# Designing a minibinder against a 5'-deoxynucleotidase

The target is a 5'-deoxynucleotidase from a Candidatus Saccharibacteria bacterium. The binding site is a helical surface mixing charged, polar and nonpolar side chains.

Target sequence: MEKPTHEQVQGLIGEVVIPFYMVERDMLLPNMPEGRRRNENDAEHSWSVAMLACTLAPHIDEKLDVGLVAQFAIVHDLVEVFANDTSVWADSTALDSKENNEAKALEQLKQNFGHFPWLTETVEAYEAQESDEARYVRAIDKYIALCIRFMDGGEFYREKGITKHKFDKNLATHRVKAHGHKGVAEYYEAIRTLYEQHPEHFAPPSTRGQDTTA

Starting binder, 93 residues: HLTKEEMEARAQQRNADTRAELREVVQEYGRELGITAAQIDGIIPEVLARYDEAVVEHRAQVPPEEDQGVPSSVYFDIVPVGLLAQVQANRNQ

A model of the two together, with the target as the first chain:
């Protein structure tokens, strides 16, 4: 295997690593000190998924390769991040569907970083969702998001105007992904039950069509 | 102070709106999961039939004057049942 040049390594850092620090997720970090309130970035997210997925793996599925779980967690968000940024690389018809944008992002990643075979092969293997480890990491990704947002007592959902209706609607596809691993699905359903017990976490329903008291 | 006719009209409209929303959600999330348009078309009637059953069950348990419709946590859970089955079937191909 050829050694990368210094320019190739600098390109990886500048085009992949640093942008991950700069991409803010729509995920308010719970319990931050006053004046330091901020959203999670993609690097923090990837680390949190890796930590939880690797920690739980031996407890809920002994057959998982924990080393591969860690590798998938590190790269799992790369295609999605690049898909949000691919309009810079694509023509003016950037109204393409999410799945088309992700397919383009994966091909662009392979084209730009094909000289780093671990990176491109691992991203492709994750995106295929064909291994137990890939499906497990995606399931953990959906589970940890609910756990973290629960910890702020509903601050994020109320600020964003997320009603129980919109929350349940959004969960329909996330639940499919979380059930990609049976052991994780069990935890996912437990946190869903906890949300059912805490309707105060959500914004109130729309006032349209709602009669107010006189 | 709603009349019987007003309660039924609101229930009918609510159910129509929910059926339309469920169809839209199956279509959108089916595409996101890589399910074909033909497979999505096959899932939609099953989802809507399960919703219709949930409406019947809900009305049997709740007095008409208290009926606010099937809770969203119940009817949106119908969507992933059909989608999961299709995702697994496609994987096994």
């Amino acid at each position: 295997m050829e050694k990368p040049t210094h320019e190739q390594v600098q390109g990886l850092i500048g085009e992949v690593v640093i942008p991950f620090y700069m991409v803010e997720r729509d995920m308010l970090l719970p319990n931050m000190p006053e004046g330091r309130r901020r959203n999670e970035n993609d690097a923090e997210h990837s680390w949190s998924v890796a930590m939880l997925a690797c920690t739980l793996a031996p407890h809920i599925d002994e057959k998982l390769d924990v080393g591969l779980v860690a590798q998938f967690a590190i790269v799992h968000d790369l295609v999605e991040v690049f898909a949000n940024d691919t309009s810079v690389w694509a023509d003016s018809t950037a109204l393409d569907s999410k799945e088309n944008n992700e397919a383009k992002a994966l091909e662009q990643l392979k084209q730009n970083f094909g000289h780093f075979p671990w990176l491109t092969e691992t991203v492709e293997a994750y995106e295929a969702q064909e291994s137990d480890e890939a499906r497990y990491v995606r399931a953990i990704d959906k589970y940890i998001a609910l756990c973290i947002r629960f910890m702020d007592g509903g601050e994020f959902y109320r600020e964003k105007g997320i009603t129980k209706h919109k929350f349940d609607k959004n969960l329909a596809t996330h639940r499919v992904k979380a059930h990609g691993h049976k052991g994780v699905a069990e935890y996912y359903e437990a946190i869903r039950t906890l949300y059912e017990q805490h309707p105060e976490h959500f914004a109130p329903p729309s006032t349209r069509g709602q009669d107010t008291t006189a | 102070h709603l009349t019987k006719e007003e309660m039924e009209a609101r229930a009918q409209q609510r159910n129509a709106d929910t059926r339309a929303e469920l169809r839209e959600v199956v279509q959108e999330y089916g595409r996101e999961l890589g399910i074909t348009a033909a497979q999505i078309d096959g899932i939609i009637p099953e989802v809507l039939a399960r919703y219709d059953e949930a409406v019947v069950e809900h009305r049997a348990q709740v007095p008409p004057e208290e009926d606010q419709g099937v809770p969203s946590s119940v009817y949106f859970d119908i969507v992933p049942v059909g989608l999961l089955a299709q995702v697994q079937a496609n994987r096994n191909q």

All structures and outcomes here are computed predictions, with nothing measured experimentally. Each mutant alters the binder and is compared with the parent sequence, the best design so far.

## Glutamate 21 to isoleucine, proline 80 to leucine

Q: In binder helix 1, Glu21 hydrogen-bonds to target His165 and salt-bridges to Lys169. In helix 3, Pro80 rests on target Ala172. What do branched hydrocarbons do here?

A: Predicted affinity decreases. Leu80 reaches target Arg175 and Val176, while Ile21 only grazes its old partners. Losing the polar bonds may outweigh the new packing, but the mutations are not separated.

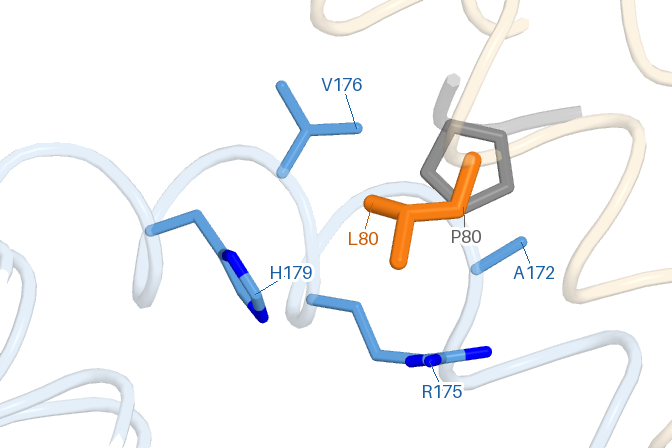
Proline 80 to leucine near Ala172, Arg175 and Val176, with the old side chain gray, the new one orange and target residues blue. In every panel, a dashed line is a polar contact in that particular model; the text follows the consensus of the predictions, so the two can differ.

## Threonine 18 to arginine, proline 80 to phenylalanine

Q: Thr18, in helix 1, has no steady partner, and Pro80 touches target Ala172. How do larger residues fare?

A: Predicted affinity increases greatly, and this mutant becomes the parent sequence. Phe80 lies against target Arg175, Val176 and His179, while Arg18 only brushes Thr212. The binder shifts, losing Glu21's bonds. The ring's broad packing is a plausible cause, though this pair cannot establish that.

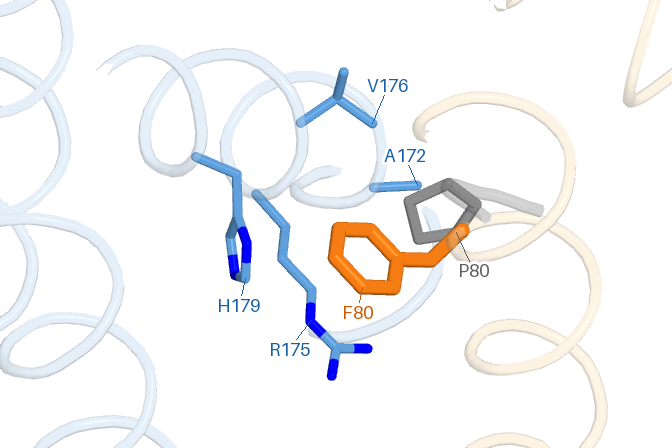
Proline 80 to phenylalanine near target Arg175, Val176 and His179.

## Leucine 84 to isoleucine

Q: Leu84, in helix 3, packs against target His179. Does its isomer behave differently?

A: The modelled interaction gets weaker. Ile84 touches both His179 and Val176, so the contacts do not explain the loss. Branching nearer the backbone may suit the helix less well.

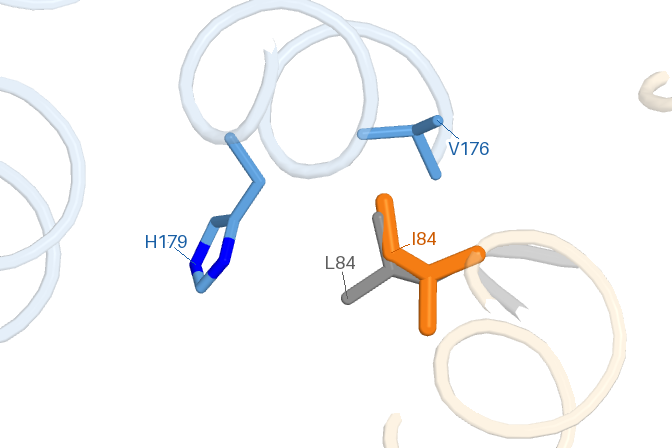
Leucine 84 to isoleucine beside target Val176 and His179.

## Arginine 18 to tyrosine, serine 72 to tyrosine

Q: Arg18 skims target Thr212, and Ser72, in helix 3, sits against His165. What happens with tyrosines at both?

A: The pair is predicted to be severely damaging, and the binder can no longer be placed reliably. A ring may crowd Ser72's niche, but either mutation could be responsible.

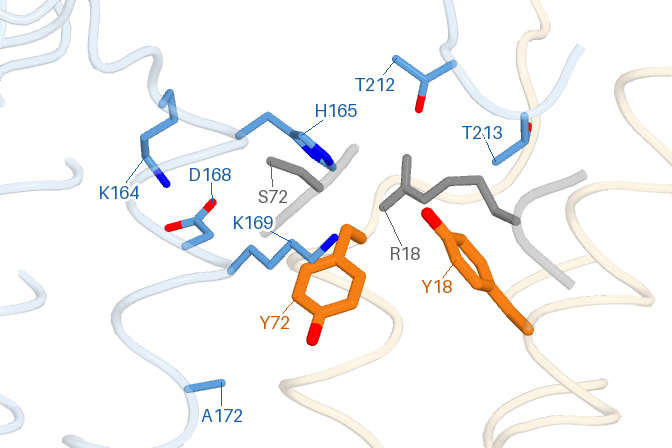
Serine 72 to tyrosine and arginine 18 to tyrosine, with target His165, Asp168 and Thr212.

## Methionine 7 to arginine, leucine 33 to phenylalanine

Q: In helix 1, Met7 makes no lasting contact, while Leu33 meets target Thr173, Val176 and Lys177. What do these replacements change?

A: Predicted affinity is about the same, so the parent sequence stays. Arg7 finds no partner and Phe33 keeps leucine's neighbours, suggesting that either hydrophobic side chain can cover this patch.

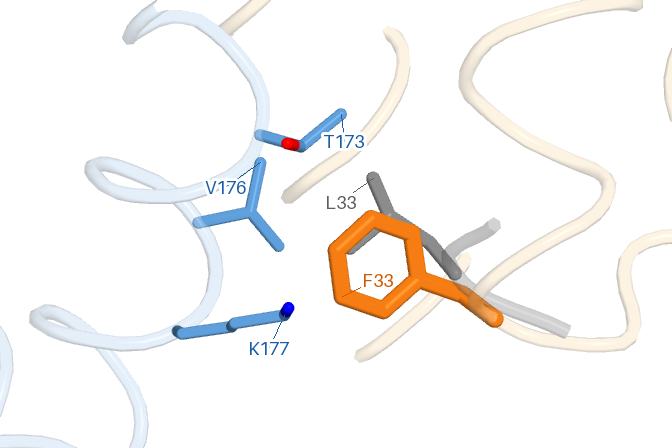
Leucine 33 to phenylalanine beside target Thr173, Val176 and Lys177.

## Tyrosine 29 to serine

Q: Tyr29, in helix 1, hydrogen-bonds to the backbone of target Lys169 and packs against Ala172 and Thr173. What follows from removing its ring?

A: Predicted affinity is higher, making this the new parent sequence. Ser29 hydrogen-bonds to Thr173, binder Arg18 and Glu21 bond to target His165, and Glu21 again lies against Lys169. The smaller residue may let helix 1 settle more comfortably.

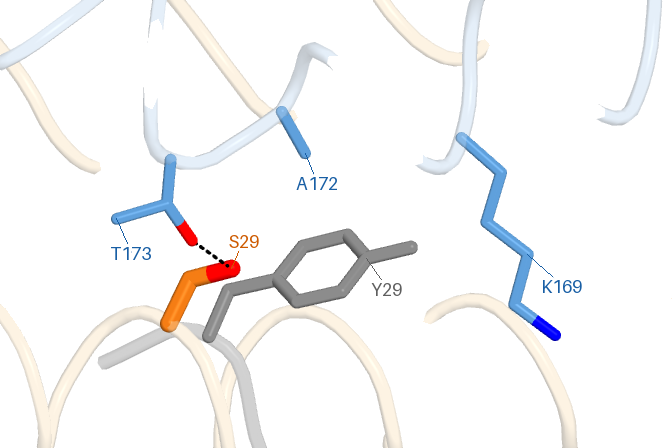
Tyrosine 29 to serine near target Lys169, Ala172 and Thr173.

## Arginine 18 to asparagine

Q: Arg18 now hydrogen-bonds to target His165. How does a shorter polar residue compare?

A: The mutation is predicted to be tolerated, with no gain to carry forward. Asn18 has no steady partner, so arginine's bond appears to contribute little.

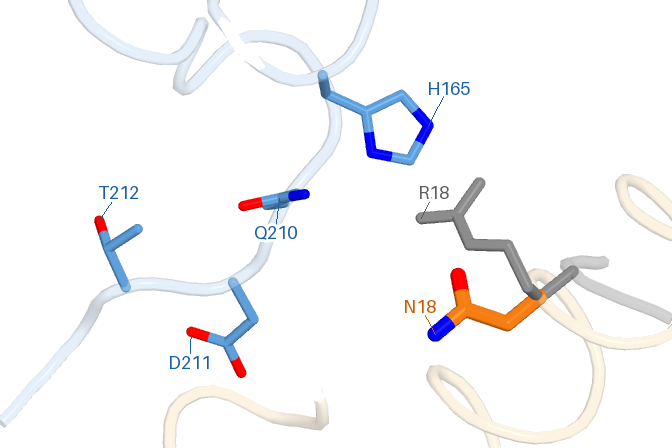
Arginine 18 to asparagine, with target His165 and Thr212.

## Phenylalanine 80 to glutamine

Q: Phe80 covers target Arg175, Val176 and His179. What does a flexible amide do there?

A: Predicted affinity is lower. Gln80 retains only Arg175. This single mutation supports the idea that the ring helps by covering nonpolar Val176 and the neighbouring histidine.

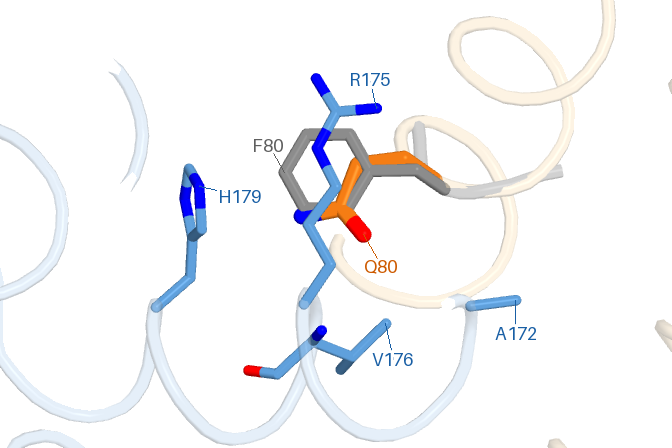
Phenylalanine 80 to glutamine near target Arg175, Val176 and His179.

## Arginine 18 to threonine

Q: What happens when Arg18, bonded to target His165, reverts to the starting residue?

A: Predicted affinity is essentially unchanged, and the parent sequence stays. Thr18 makes no lasting contact. This points to Phe80 as the source of the earlier joint gain, although position 29 has since changed.

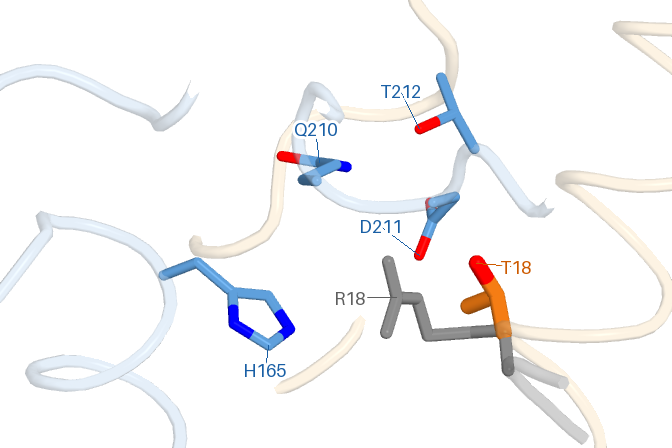
Arginine 18 to threonine, with target His165 and Thr212.

## Serine 73 to asparagine

Q: Ser73, in helix 3, hydrogen-bonds through its backbone to target Asp168. Does the side chain matter?

A: The swap is predicted to be tolerated and is not kept. Asn73 preserves the bond, which needs no particular side chain, and touches target Glu196 without evident benefit.

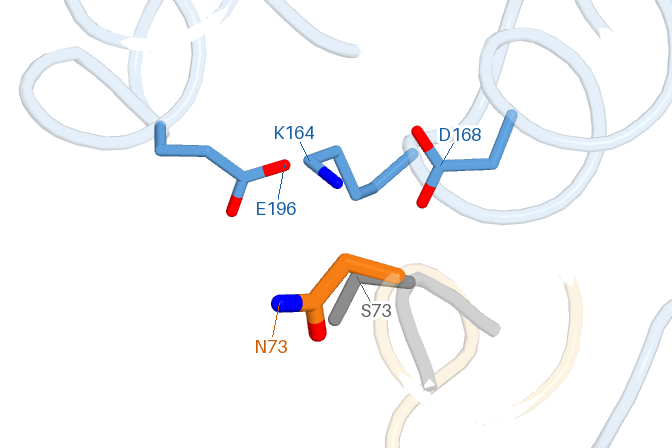
Serine 73 to asparagine near target Asp168 and Glu196.

## Phenylalanine 76 to lysine

Q: Phe76, in helix 3, packs against target His165, Asp168 and Lys169. What does a positive charge do here?

A: The modelled interaction gets much weaker. Lys76 forms salt bridges with target Asp168 and Glu196 but sits near the positive Lys164 and Arg192, and binder Ser73 loses its backbone bond. The new ion pairs probably cannot offset repulsion and lost aromatic packing.

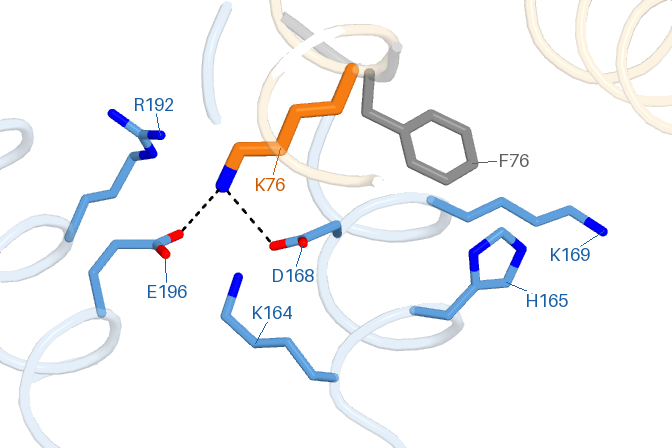
Phenylalanine 76 to lysine among target Lys164, Asp168, Arg192 and Glu196.

## Serine 29 to tryptophan, arginine 31 to tryptophan

Q: Ser29 hydrogen-bonds to target Thr173, and Arg31, also in helix 1, salt-bridges to Glu99. How do large rings compare?

A: Predicted affinity decreases sharply. Trp29 presses against target Lys169, Asn170, Ala172 and Thr173, and Trp31 trades the salt bridge for contact with Leu95. Binder Arg18 and Tyr75 lose their bonds to target His165. Crowding at 29 would fit serine's advantage over tyrosine, though Trp31 may contribute.

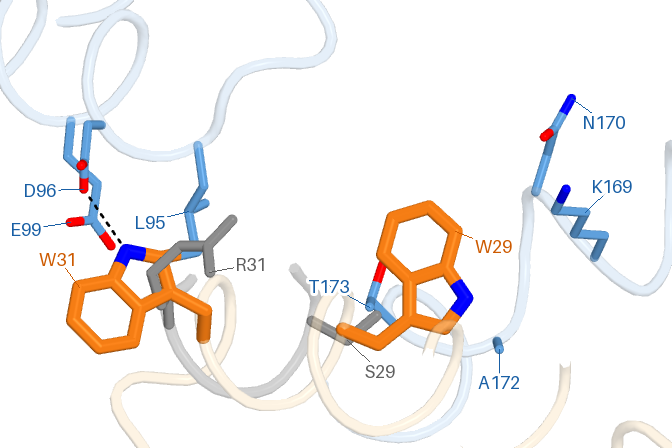
Serine 29 to tryptophan and arginine 31 to tryptophan, with target Leu95, Glu99, Lys169 and Thr173.

## Arginine 14 to threonine

Q: Arg14, in helix 1, has no steady target contact. What is the effect of shortening it?

A: The mutation is predicted to be damaging. Thr14 also lacks a partner, so direct contacts offer no explanation. Binder Ser29 and Arg31 lose their bonds to the target, perhaps because threonine, a poorer helix former, unsettles helix 1.

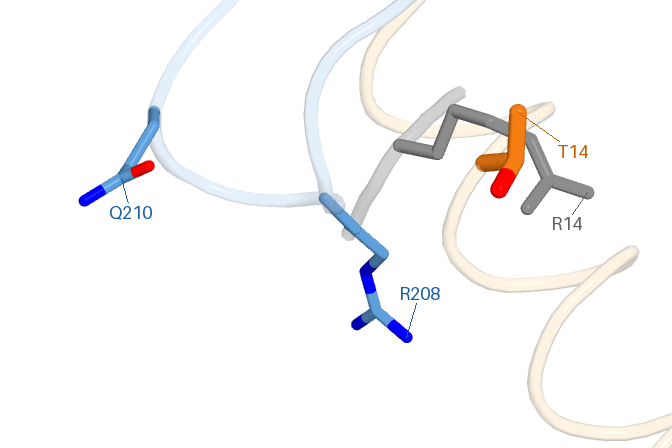
Arginine 14 to threonine, with target Arg208 and Gln210.

## Arginine 91 to leucine

Q: Arg91, in helix 3, lies against the like-charged target Arg135. What does removing its charge do?

A: Predicted affinity holds steady, as does the parent sequence. Leu91 still touches Arg135, suggesting that the repulsion costs little.

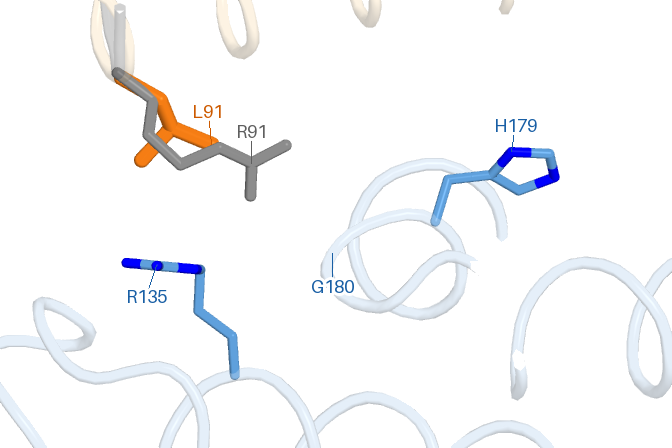
Arginine 91 to leucine beside target Arg135.

## Glutamate 21 to lysine, phenylalanine 76 to tyrosine

Q: Glu21 bonds to target His165 and Lys169, while Phe76 packs against both and Asp168. What follows from a charge reversal and an added hydroxyl?

A: Predicted affinity is lower. Lys21 leaves its partners for target Ala214, and Tyr76 keeps Asp168 and Lys169 but loses His165. A positive residue probably suits the vicinity of Lys169 poorly, but tyrosine may share the cost.

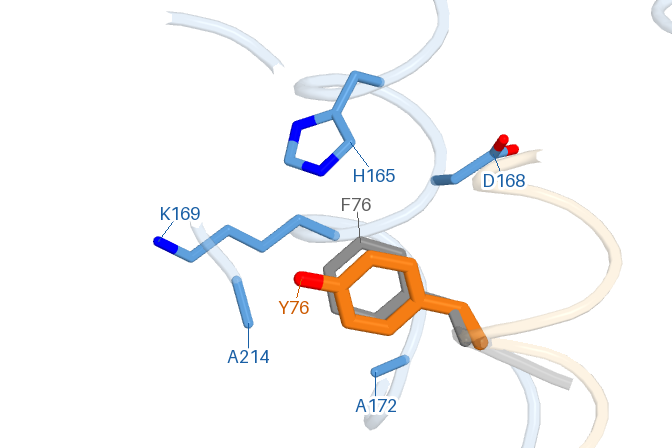
Phenylalanine 76 to tyrosine near target His165, Asp168 and Lys169.

## Glutamate 21 to proline, glutamate 32 to isoleucine

Q: Glu21 pairs with target Lys169, and Glu32, further along helix 1, with Lys98 and Lys177. How does the binder respond to replacing both?

A: The modelled interaction gets far weaker, with no dependable binding arrangement. Neither replacement can form a salt bridge, and proline may also break the helix. Their separate effects are unknown.

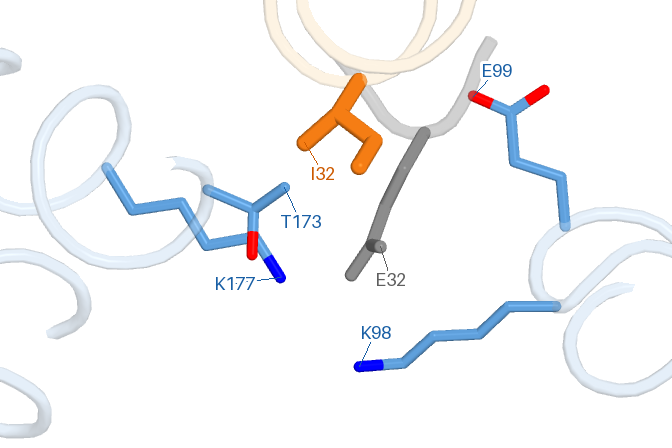
Glutamate 32 to isoleucine near target Lys98, Thr173 and Lys177.

## Arginine 31 to asparagine, tyrosine 75 to threonine

Q: Arg31 salt-bridges to target Glu99, and Tyr75, in helix 3, hydrogen-bonds to His165. What do smaller polar residues do?

A: Together they are predicted to be tolerated, and the parent sequence stays. Asn31 scarcely reaches Glu99 and Thr75 has no steady partner, so both original bonds seem dispensable.

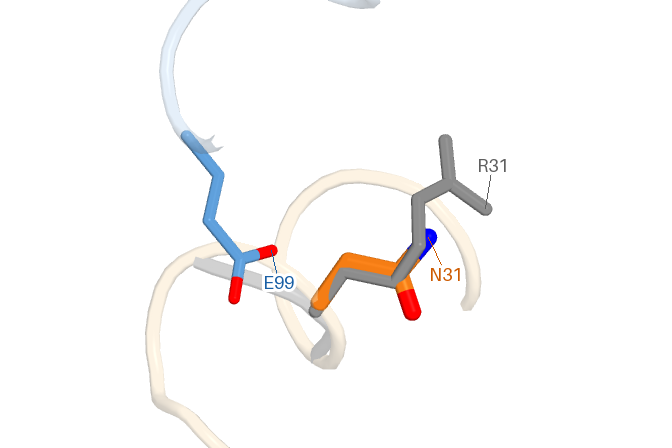
Arginine 31 to asparagine beside target Glu99.

## What this target wants from a binder

The best design carries threonine 18 to arginine, tyrosine 29 to serine and proline 80 to phenylalanine. Its interface is confidently modelled, and its predicted affinity is far higher than the starting binder's.

Final sequence: HLTKEEMEARAQQRNADRRAELREVVQESGRELGITAAQIDGIIPEVLARYDEAVVEHRAQVPPEEDQGVPSSVYFDIVFVGLLAQVQANRNQ

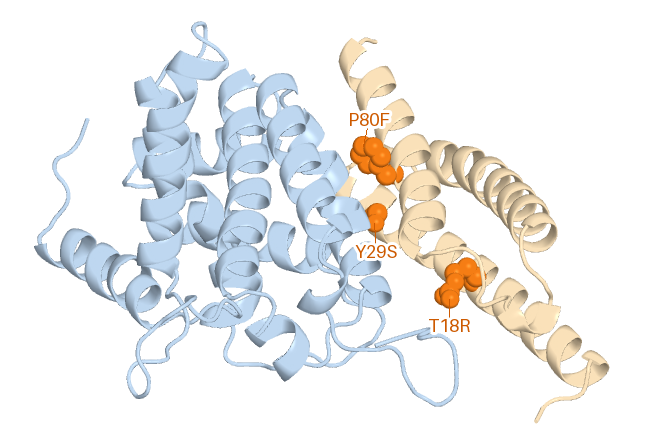
The final complex, with the target pale blue, the binder pale orange and side chains that differ from the start as orange spheres.

On binder helix 3, the predictions favor phenylalanine at 76 against target His165, Asp168 and Lys169, another at 80 across Arg175, Val176 and His179, and leucine at 84 beside His179. On helix 1, they favor a small serine at 29 against target Thr173 and accept leucine or phenylalanine at 33. Glutamates at 21 and 32, facing target lysines, and a small residue at 72 look worth keeping, though they are only changed in pairs. Positions 18, 73 and 91 appear permissive, as do 31 and 75 toward smaller polar residues.

The predictions argue against lysine at 76, glutamine at 80, isoleucine at 84, threonine at 14, bulky rings at 29 and probably proline within helix 1. Overall, they favor well-fitted packing over simply adding contacts or salt bridges.